# Replacements in an antibody Fv against a DUF3253 protein

The target, a DUF3253 domain-containing protein from Hyphomicrobiales: MSENENDIEEVSDAPDPDLHQKIMQLARERGASKSLCPSEVARAIGGKDEKVWRQHMKPIRAQAVAMALAGEIEIRRKGKPVDPQDFKGVYRITLPSSNS

The starting Fv: VH: QVQLVQSGAEVKKPGSSVKVSCKASGGDFDRYVLGWVRQAPGQGLEWVGSVFPYNGVTNYARKFQGRVTITADKSSNIAYMELTSLRFEDTAVYYCARIRFYLKLSDDTTVDLFIDVWGQGTTVTVSS VL: QSALTQPPSASGSPGQSVTISCTGTYNDGEKIYGVSWYQQHAGKVPKLMIFENNKRPSGVPDRFSGSKSGNTASLTVSGLQAEDEADYYCSSYAYKLREYVFGGGTKLTVL

Computed backbone of the complex, before any changes:
Amino acid sequence: MSENENDIEEVSDAPDPDLHQKIMQLARERGASKSLCPSEVARAIGGKDEKVWRQHMKPIRAQAVAMALAGEIEIRRKGKPVDPQDFKGVYRITLPSSNS
Amino acid sequence: QVQLVQSGAEVKKPGSSVKVSCKASGGDFDRYVLGWVRQAPGQGLEWVGSVFPYNGVTNYARKFQGRVTITADKSSNIAYMELTSLRFEDTAVYYCARIRFYLKLSDDTTVDLFIDVWGQGTTVTVSS
Amino acid sequence: QSALTQPPSASGSPGQSVTISCTGTYNDGEKIYGVSWYQQHAGKVPKLMIFENNKRPSGVPDRFSGSKSGNTASLTVSGLQAEDEADYYCSSYAYKLREYVFGGGTKLTVL
Repeated sequence: MSENENDIEEVSDAPDPDLHQKIMQLARERGASKSLCPSEVARAIGGKDEKVWRQHMKPIRAQAVAMALAGEIEIRRKGKPVDPQDFKGVYRITLPSSNS
Repeated sequence: QVQLVQSGAEVKKPGSSVKVSCKASGGDFDRYVLGWVRQAPGQGLEWVGSVFPYNGVTNYARKFQGRVTITADKSSNIAYMELTSLRFEDTAVYYCARIRFYLKLSDDTTVDLFIDVWGQGTTVTVSS
Repeated sequence: QSALTQPPSASGSPGQSVTISCTGTYNDGEKIYGVSWYQQHAGKVPKLMIFENNKRPSGVPDRFSGSKSGNTASLTVSGLQAEDEADYYCSSYAYKLREYVFGGGTKLTVL
């Protein structure tokens, strides 16, 4: 696979506000007891054509990580919370399970 | 280029409160996270907390939980830090800071935080 | 508790290289990520020297370099000059705490 954006390194104020809003909208629609697959976010943006929506998967992951670092969501793998800065593979997005 | 300009020095009595302001100029205020860092005389840097003006979400260091309130006014581009129930140990220079995000878009996306712009500092002295 | 440990002082003569360490000491095996370094001259505001372990913002001389291996980050100042005399702080974000954490600082003296 070519490193199409392995060289996309950037310094930004905050990740994309439109992605932020979409993720929060969909996570709230799922409710506190259920999880959101990032491909659902991608389809909401890019439609049903996989070639179109798949291109959003990397930006969505970056946005989800930023939101999890801020405590707005949790990233889960196999039903368990993971460190947003140190995970690989498939993941799901939830609202935070408890307020402290 | 972003500049952060803070309110002037404050002298306060123990038990009172202080509210420090930080006006941002340049850039898009509601698109970056603003943090607060303090430094007691002769001591190191200490994180206080942050606000994201876009949605008002805050994060407070546990040491200050219950005593600090950080807010942002998008219409004026001013962030505020209020610290209550002041103690002598709260004597410090309080800096506002712009938090930036380092992004590397790859299969294992990296998102990390750093401070690139510091305000000039506001000295808060707590004395009887 | 997450902590970043720095030596309290470091020194070198003009022209030498000095390395300042920053070691994460996390109670639950938490790793350090994206280490930044800040220079603070006496009475001045801190200045970003390195971010994301080894990246220099514009305007920072290339004699300042950073690296990270495991939970230890390093700032190296080569070709040491008198104006490098300052306090140096490392920092990293600790996700489990939702806190930005600073090391205790290292006073660099140029002899």

In the starting model, heavy CDR-H3 ran along the acidic target segment I8 to D13 and crossed a helical face from K58 to L69. CDR-H2 lay near P17 and H20, while the light chain met the loop around Q85.

All structures and binding outcomes here came from computation, and none was measured. Numbering is sequential along each chain. Binder residues are marked heavy or light, and unmarked residues belong to the target. Each mutant was compared with the parent, the best design up to that point.

## Heavy L105R and light Y95N

Heavy L105, in CDR-H3, packed on I8 and shared a backbone hydrogen bond with it. Light Y95, in CDR-L3, rested on L69 and P84.

Predicted binding of this mutant was diminished, and the parent stayed. No reliable pose emerged. Both replacements put polar groups on nonpolar contacts, so either could have been responsible.

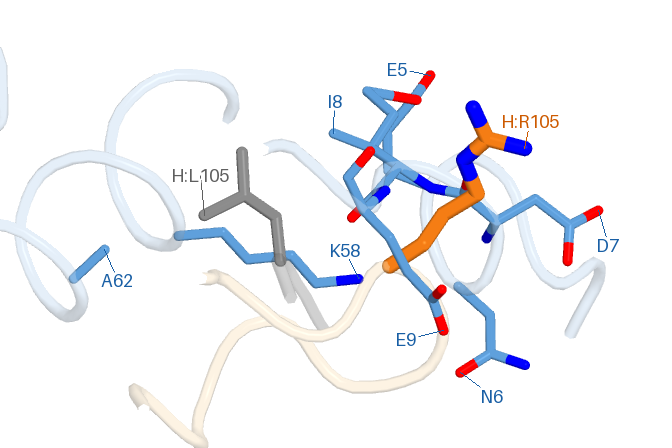
Heavy L105R is laid onto the parent's pose near I8, K58 and A62, with the old side chain gray, the new one orange and target residues blue. Each close-up shows one of several predicted models, with close polar atoms joined by dashes; a bond that most other predictions lack is treated as absent in the text.

## Heavy R31K, N55Y and L103I

Heavy R31 in CDR-H1 and heavy L103 in CDR-H3 made backbone hydrogen bonds to A14 and E10, respectively. Heavy N55 in CDR-H2 hydrogen-bonded to E72.

This mutant was predicted to bind more tightly and became the parent. Heavy K31 packed on A14, and heavy I103 kept the E10 bond. Heavy Y55 reached H20 and the backbone of P17. Its larger ring may have helped, though no replacement was tested alone.

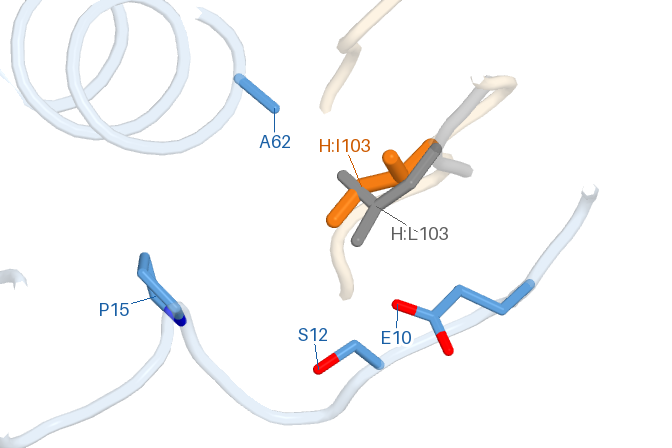
Heavy L103I is shown with E10, S12, P15 and A62.

## Heavy V57I and Y102F

Heavy V57 in CDR-H2 touched E72. Heavy Y102 in CDR-H3 packed on E9 and hydrogen-bonded to it.

Here the pair kept predicted binding steady and was not adopted. Both new side chains retained the packing. The hydrogen bond to E9 disappeared with the hydroxyl, suggesting that it contributed little.

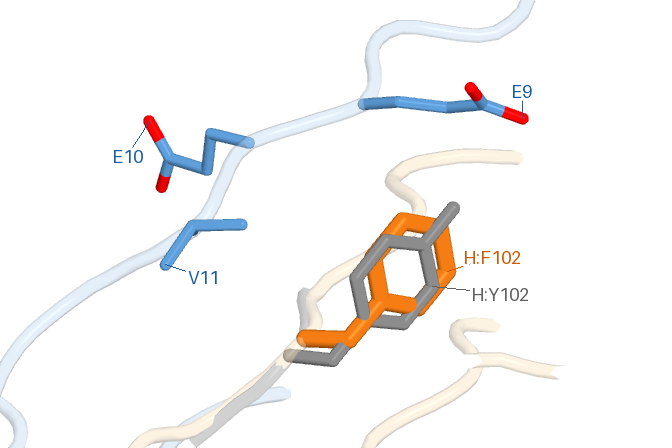
Heavy Y102F is shown with E9, E10 and V11.

## Heavy G56D, F101L and V111A

Heavy G56 had no stable target contact. In CDR-H3, heavy F101 bonded to the S12 backbone and covered D13 to P15 and A66. Heavy V111 lay on A62, V65 and A66, with a backbone bond to Q85.

The computed affinity came out ahead, and all three were carried forward. Heavy D56 stayed clear of the target, heavy L101 kept S12 and A66, and heavy A111 paired with the Q85 backbone. Heavy I103 and heavy L105 now reached A62, so the smaller side chains may together have let the loop settle against the helix.

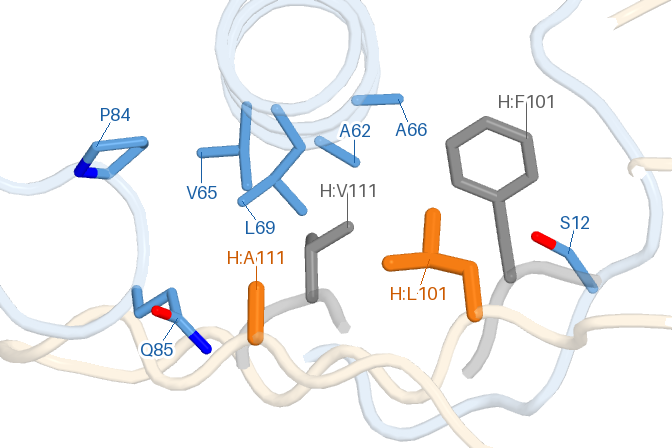
Heavy F101L and V111A are shown with S12, A62, A66 and Q85.

## Heavy L101Y and T109I, light Y93Q

Heavy L101 touched S12 and A66. Heavy T109, in CDR-H3, hydrogen-bonded to R61 and the F87 backbone and packed on V65 and F87. Light Y93, in CDR-L3, contacted L69 and Q85.

With these present, the modelled hold loosened greatly, and the parent stayed. The pose was uncertain. Isoleucine lacks threonine's hydroxyl for bonding to R61, but added bulk at heavy 101 or loss of the light-chain ring could also explain the result.

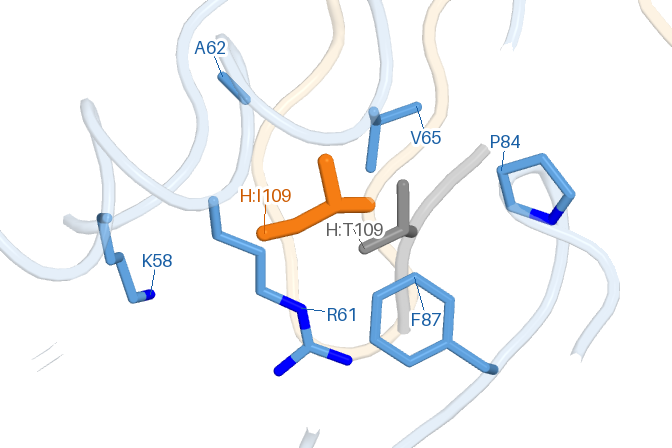
Heavy T109I is shown with R61, V65 and F87.

## Heavy Y55F

Heavy Y55 packed on P15 and H20 in this parent.

Predicted binding was preserved, and tyrosine was retained. Phenylalanine kept both contacts and added E72, so the ring apparently sufficed without its hydroxyl.

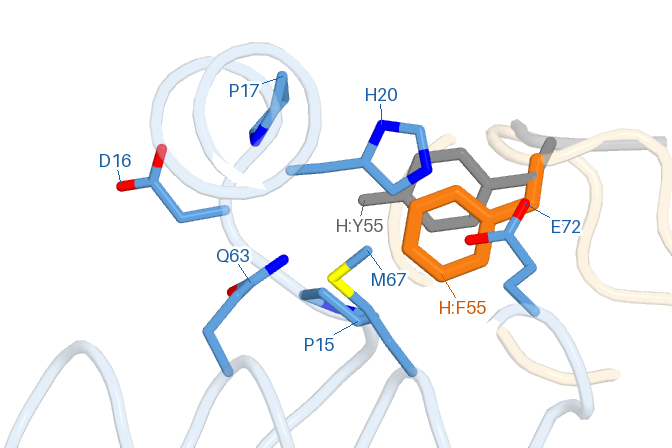
Heavy Y55F is shown with P15, H20 and E72.

## Heavy Y54Q

Heavy Y54, in CDR-H2, rested on P17.

The mutant was expected to bind much like the parent, which was kept. Glutamine only grazed P15 and P17, suggesting that this ring-on-proline contact mattered little.

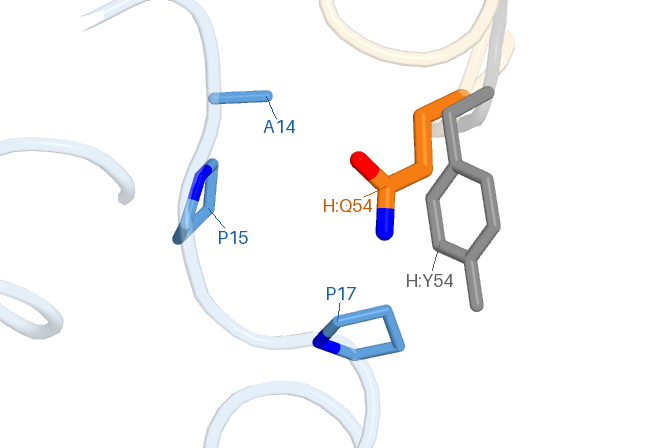
Heavy Y54Q is shown with A14, P15 and P17.

## Heavy F52V, R100V and L101T

Heavy F52, in CDR-H2, packed on A14 and P15. Heavy R100 touched V11 and formed a salt bridge with D13, while heavy L101 met S12 and A66.

Here the replacements lowered predicted binding sharply and were discarded. Heavy V52 lost touch with the target, heavy V100 kept only V11, and heavy T101 merely brushed V11, S12 and L69. Losing packing and a charge pair together probably accounted for the drop.

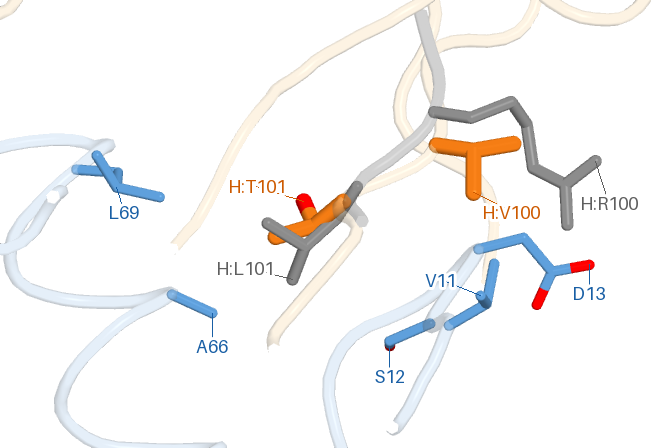
Heavy L101T and R100V are shown with V11, S12, D13 and A66.

## Heavy Y55H and Y102F, light Y95S

Heavy Y55 lay on P15 and H20, heavy Y102 bonded to E9, and light Y95 covered L69, D83 and P84.

The computed affinity fell far behind that of the parent, which stayed. No dependable pose was found. Heavy Y102F had been tolerated earlier, so suspicion fell on the histidine or on serine's inability to cover L69 and P84.

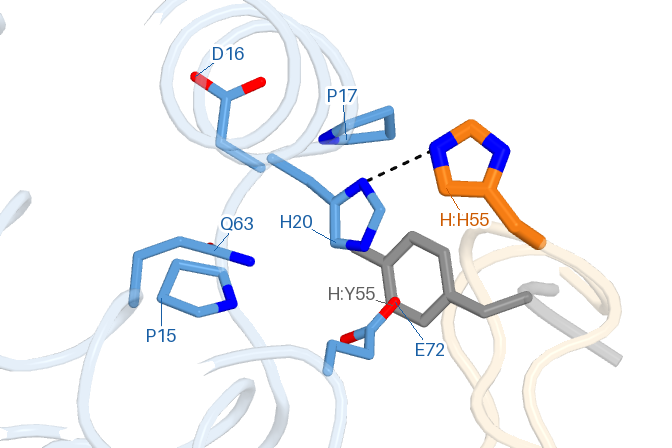
Heavy Y55H is shown with P15, P17, H20 and E72.

## Heavy Y54L, L101G and Y102N

Heavy Y54 touched P17, heavy L101 met S12 and A66, and heavy Y102 contacted E9.

With all three present, the predicted hold weakened greatly, and the mutant was dropped. Its pose was unresolved. Glycine removes the side chain facing A66 and makes a backbone more flexible, a plausible but unisolated cause.

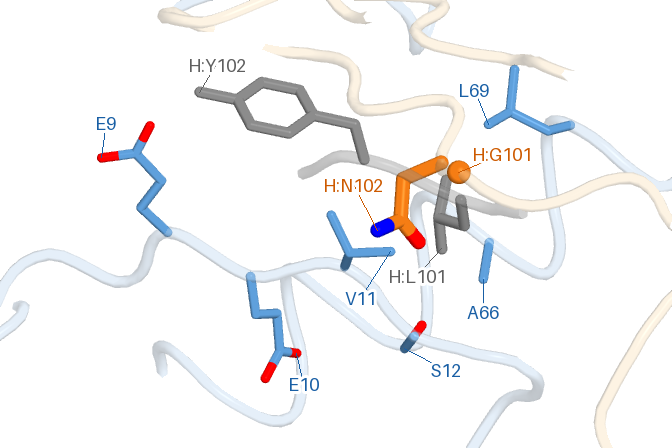
Heavy L101G and Y102N are laid onto the parent's pose near E9, S12 and A66.

## Heavy I103H and L105Y

Heavy I103 bonded to the E10 backbone and packed on A62 and V65. Heavy L105 bonded to the I8 backbone and packed on I8, R61 and A62.

Predicted binding was greatly diminished, and the parent stayed. Heavy H103 kept its contacts, but heavy Y105 retained only A62, and heavy T109 lost its bond to R61. The rings may have been too bulky for this helical face.

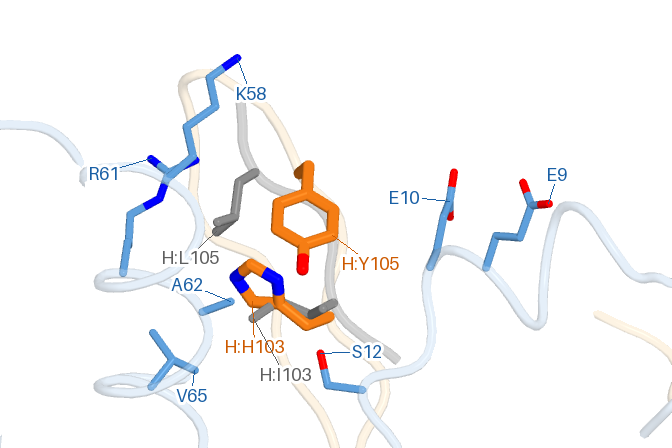
Heavy I103H and L105Y are shown with E10, R61, A62 and V65.

## Heavy D108T

Heavy D108, in CDR-H3, packed on K88, although the starting design's salt bridge was no longer seen.

This mutant was predicted to bind more tightly and became the parent. Threonine also packed on K88, and heavy V57 lost contact with E72. The gain belonged to this single replacement, but the contacts did not explain it.

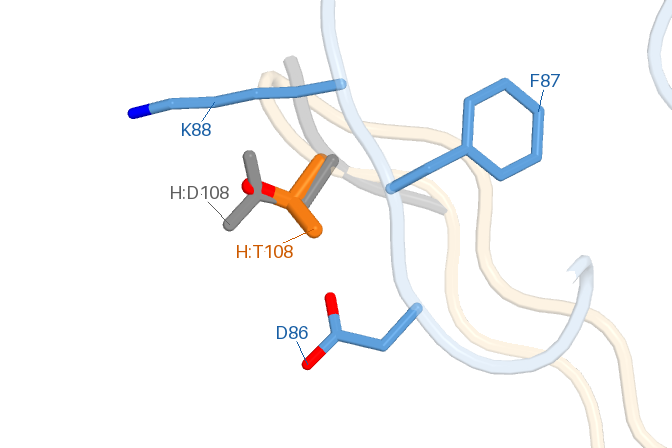
Heavy D108T is shown with D86, F87 and K88.

## Heavy A111L, light Y93R and Y95N

Heavy A111 paired with the Q85 backbone. Light Y93 and light Y95 both contacted L69 and Q85, and the latter also covered D83 and P84.

Here the replacements reduced predicted binding severely and were set aside. The model gave no trustworthy pose. Leucine may have crowded the backbone pairing, or the polar side chains may have covered L69 poorly.

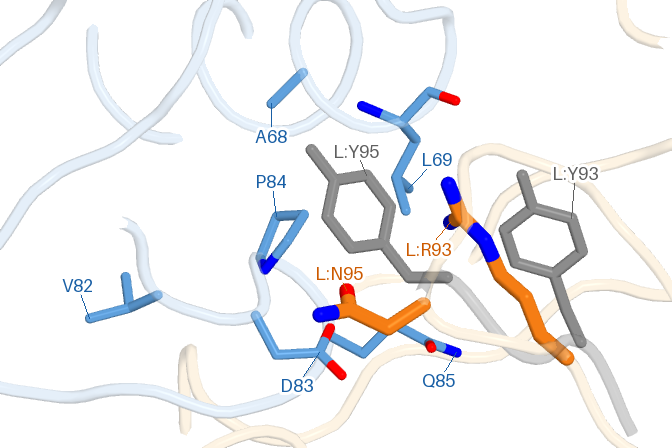
Light Y95N and Y93R are laid onto the parent's pose near L69, P84 and Q85.

## Heavy Y102L

Heavy Y102 still packed on E9 and hydrogen-bonded to it.

The computed affinity came out even, so the parent stayed. Leucine lay on V11 and D13. Heavy L101 and heavy I103 lost their backbone bonds to S12 and E10, while heavy L101 gained L69. The acidic segment seemed able to rearrange at little net cost.

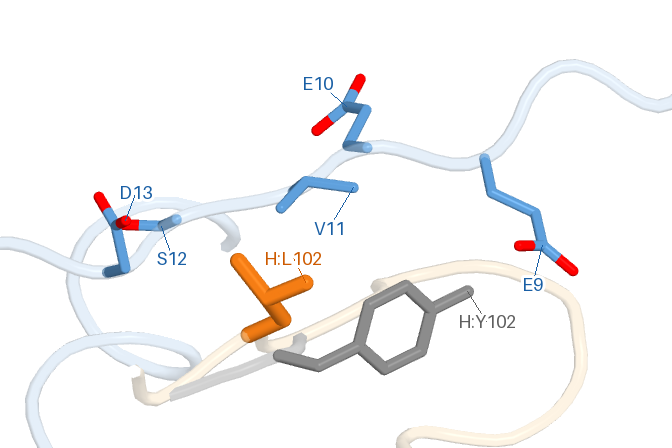
Heavy Y102L is shown with E9, V11 and D13.

## Heavy Y102H and L105Q

Heavy Y102 contacted E9. Heavy L105 bonded to the I8 backbone and packed on I8, K58, R61 and A62.

With this pair, the modelled hold was about unchanged, and neither was adopted. Heavy H102 touched V11, and the backbone bonds to S12 and E10 again vanished. Heavy Q105 packed on K58 and R61 and bonded to the K58 backbone, perhaps offsetting the loss of I8.

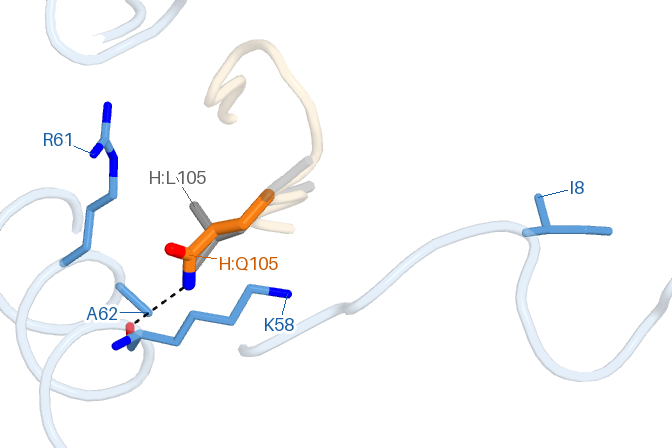
Heavy L105Q is shown with I8, K58, R61 and A62.

## Heavy Y32S and Y55F, light Y95E

Heavy Y32, in CDR-H1, grazed D13. Heavy Y55 now packed on H20, M67, A70 and E72 and hydrogen-bonded to Q63. Light Y95 covered L69 and D83 to Q85.

Predicted binding was greatly diminished, and the parent stayed. No pose was reliable. Heavy Y55F had been neutral before, though it would now forfeit the Q63 bond. Light Y95E was a likelier cause, exchanging a ring for a negative charge near D83.

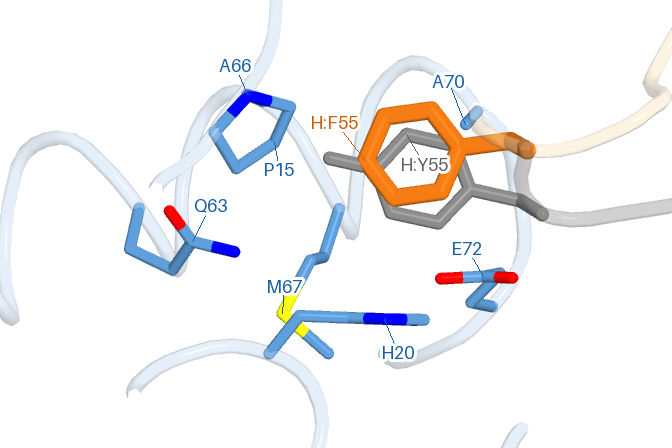
Heavy Y55F is shown with H20, Q63, M67 and A70.

## Heavy Y102V and light A94I

Heavy Y102 contacted E9, and light A94, in CDR-L3, only brushed Q85.

This mutant was predicted to bind more tightly, and both replacements were kept. Heavy V102 packed on E10, while light I94 made no lasting target contact. Heavy I103 switched its backbone partner from E10 to V11, and heavy L101 lost the S12 bond but gained L69. Valine favors extended backbones and may have supported the shifted pairing, although its effect was not isolated.

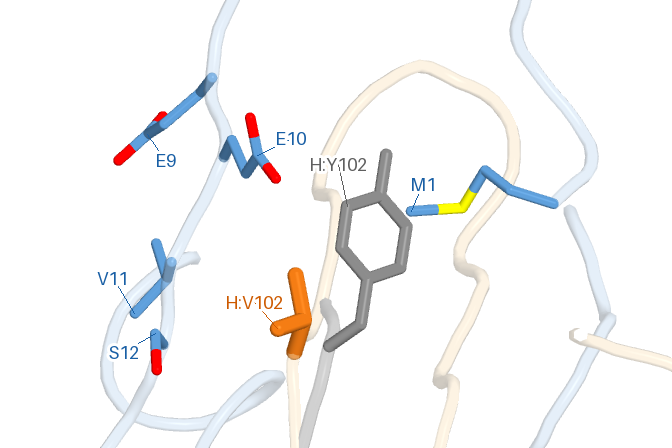
Heavy Y102V is shown with E9, E10 and V11.

## The final design and what the target wants

That mutant was the best overall: VH: QVQLVQSGAEVKKPGSSVKVSCKASGGDFDKYVLGWVRQAPGQGLEWVGSVFPYYDVTNYARKFQGRVTITADKSSNIAYMELTSLRFEDTAVYYCARIRLVIKLSDTTTADLFIDVWGQGTTVTVSS VL: QSALTQPPSASGSPGQSVTISCTGTYNDGEKIYGVSWYQQHAGKVPKLMIFENNKRPSGVPDRFSGSKSGNTASLTVSGLQAEDEADYYCSSYIYKLREYVFGGGTKLTVL

It carried heavy R31K, N55Y, G56D, F101L, Y102V, L103I, D108T and V111A, with light A94I. Its predicted binding was far better than at the start, and its interface was modelled with confidence.

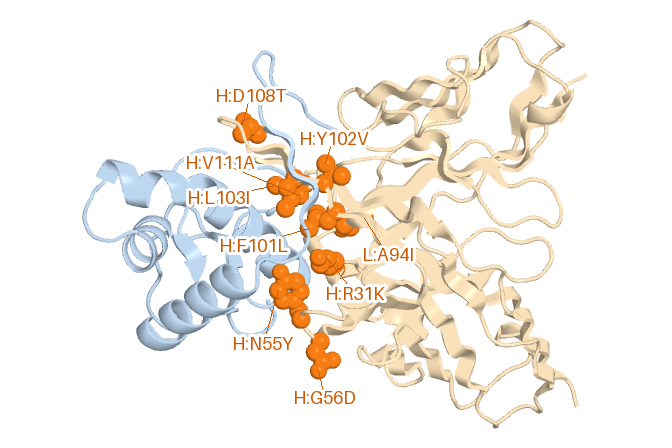
The final complex is shown with the target pale blue, the binder pale orange and side chains differing from the start as orange spheres.

The predictions favored a CDR-H3 that paired backbone to backbone with the target, through heavy 103 and 105 at V11 and E9, and heavy 109 and 111 at F87 and Q85. They favored aliphatic side chains at heavy 101, 103 and 105 against the helix from K58 to L69, although glutamine was tolerated at heavy 105. Small residues suited heavy 102 and 111, and threonine suited heavy 108 and 109, the latter bonding to R61.

Around that loop, the favored designs kept aromatic rings at heavy 52 and 55 and light 93 and 95, covering H20, L69, A70 and P84. Light K31 supplied a salt bridge to D86. Heavy 54 and 102 accepted some variety.

The predictions argued against rings at heavy 103 and 105 together, against truncating heavy 101, and against polar replacements of light Y95. These warnings all came from combined replacements, so the blame on any single position remained an inference.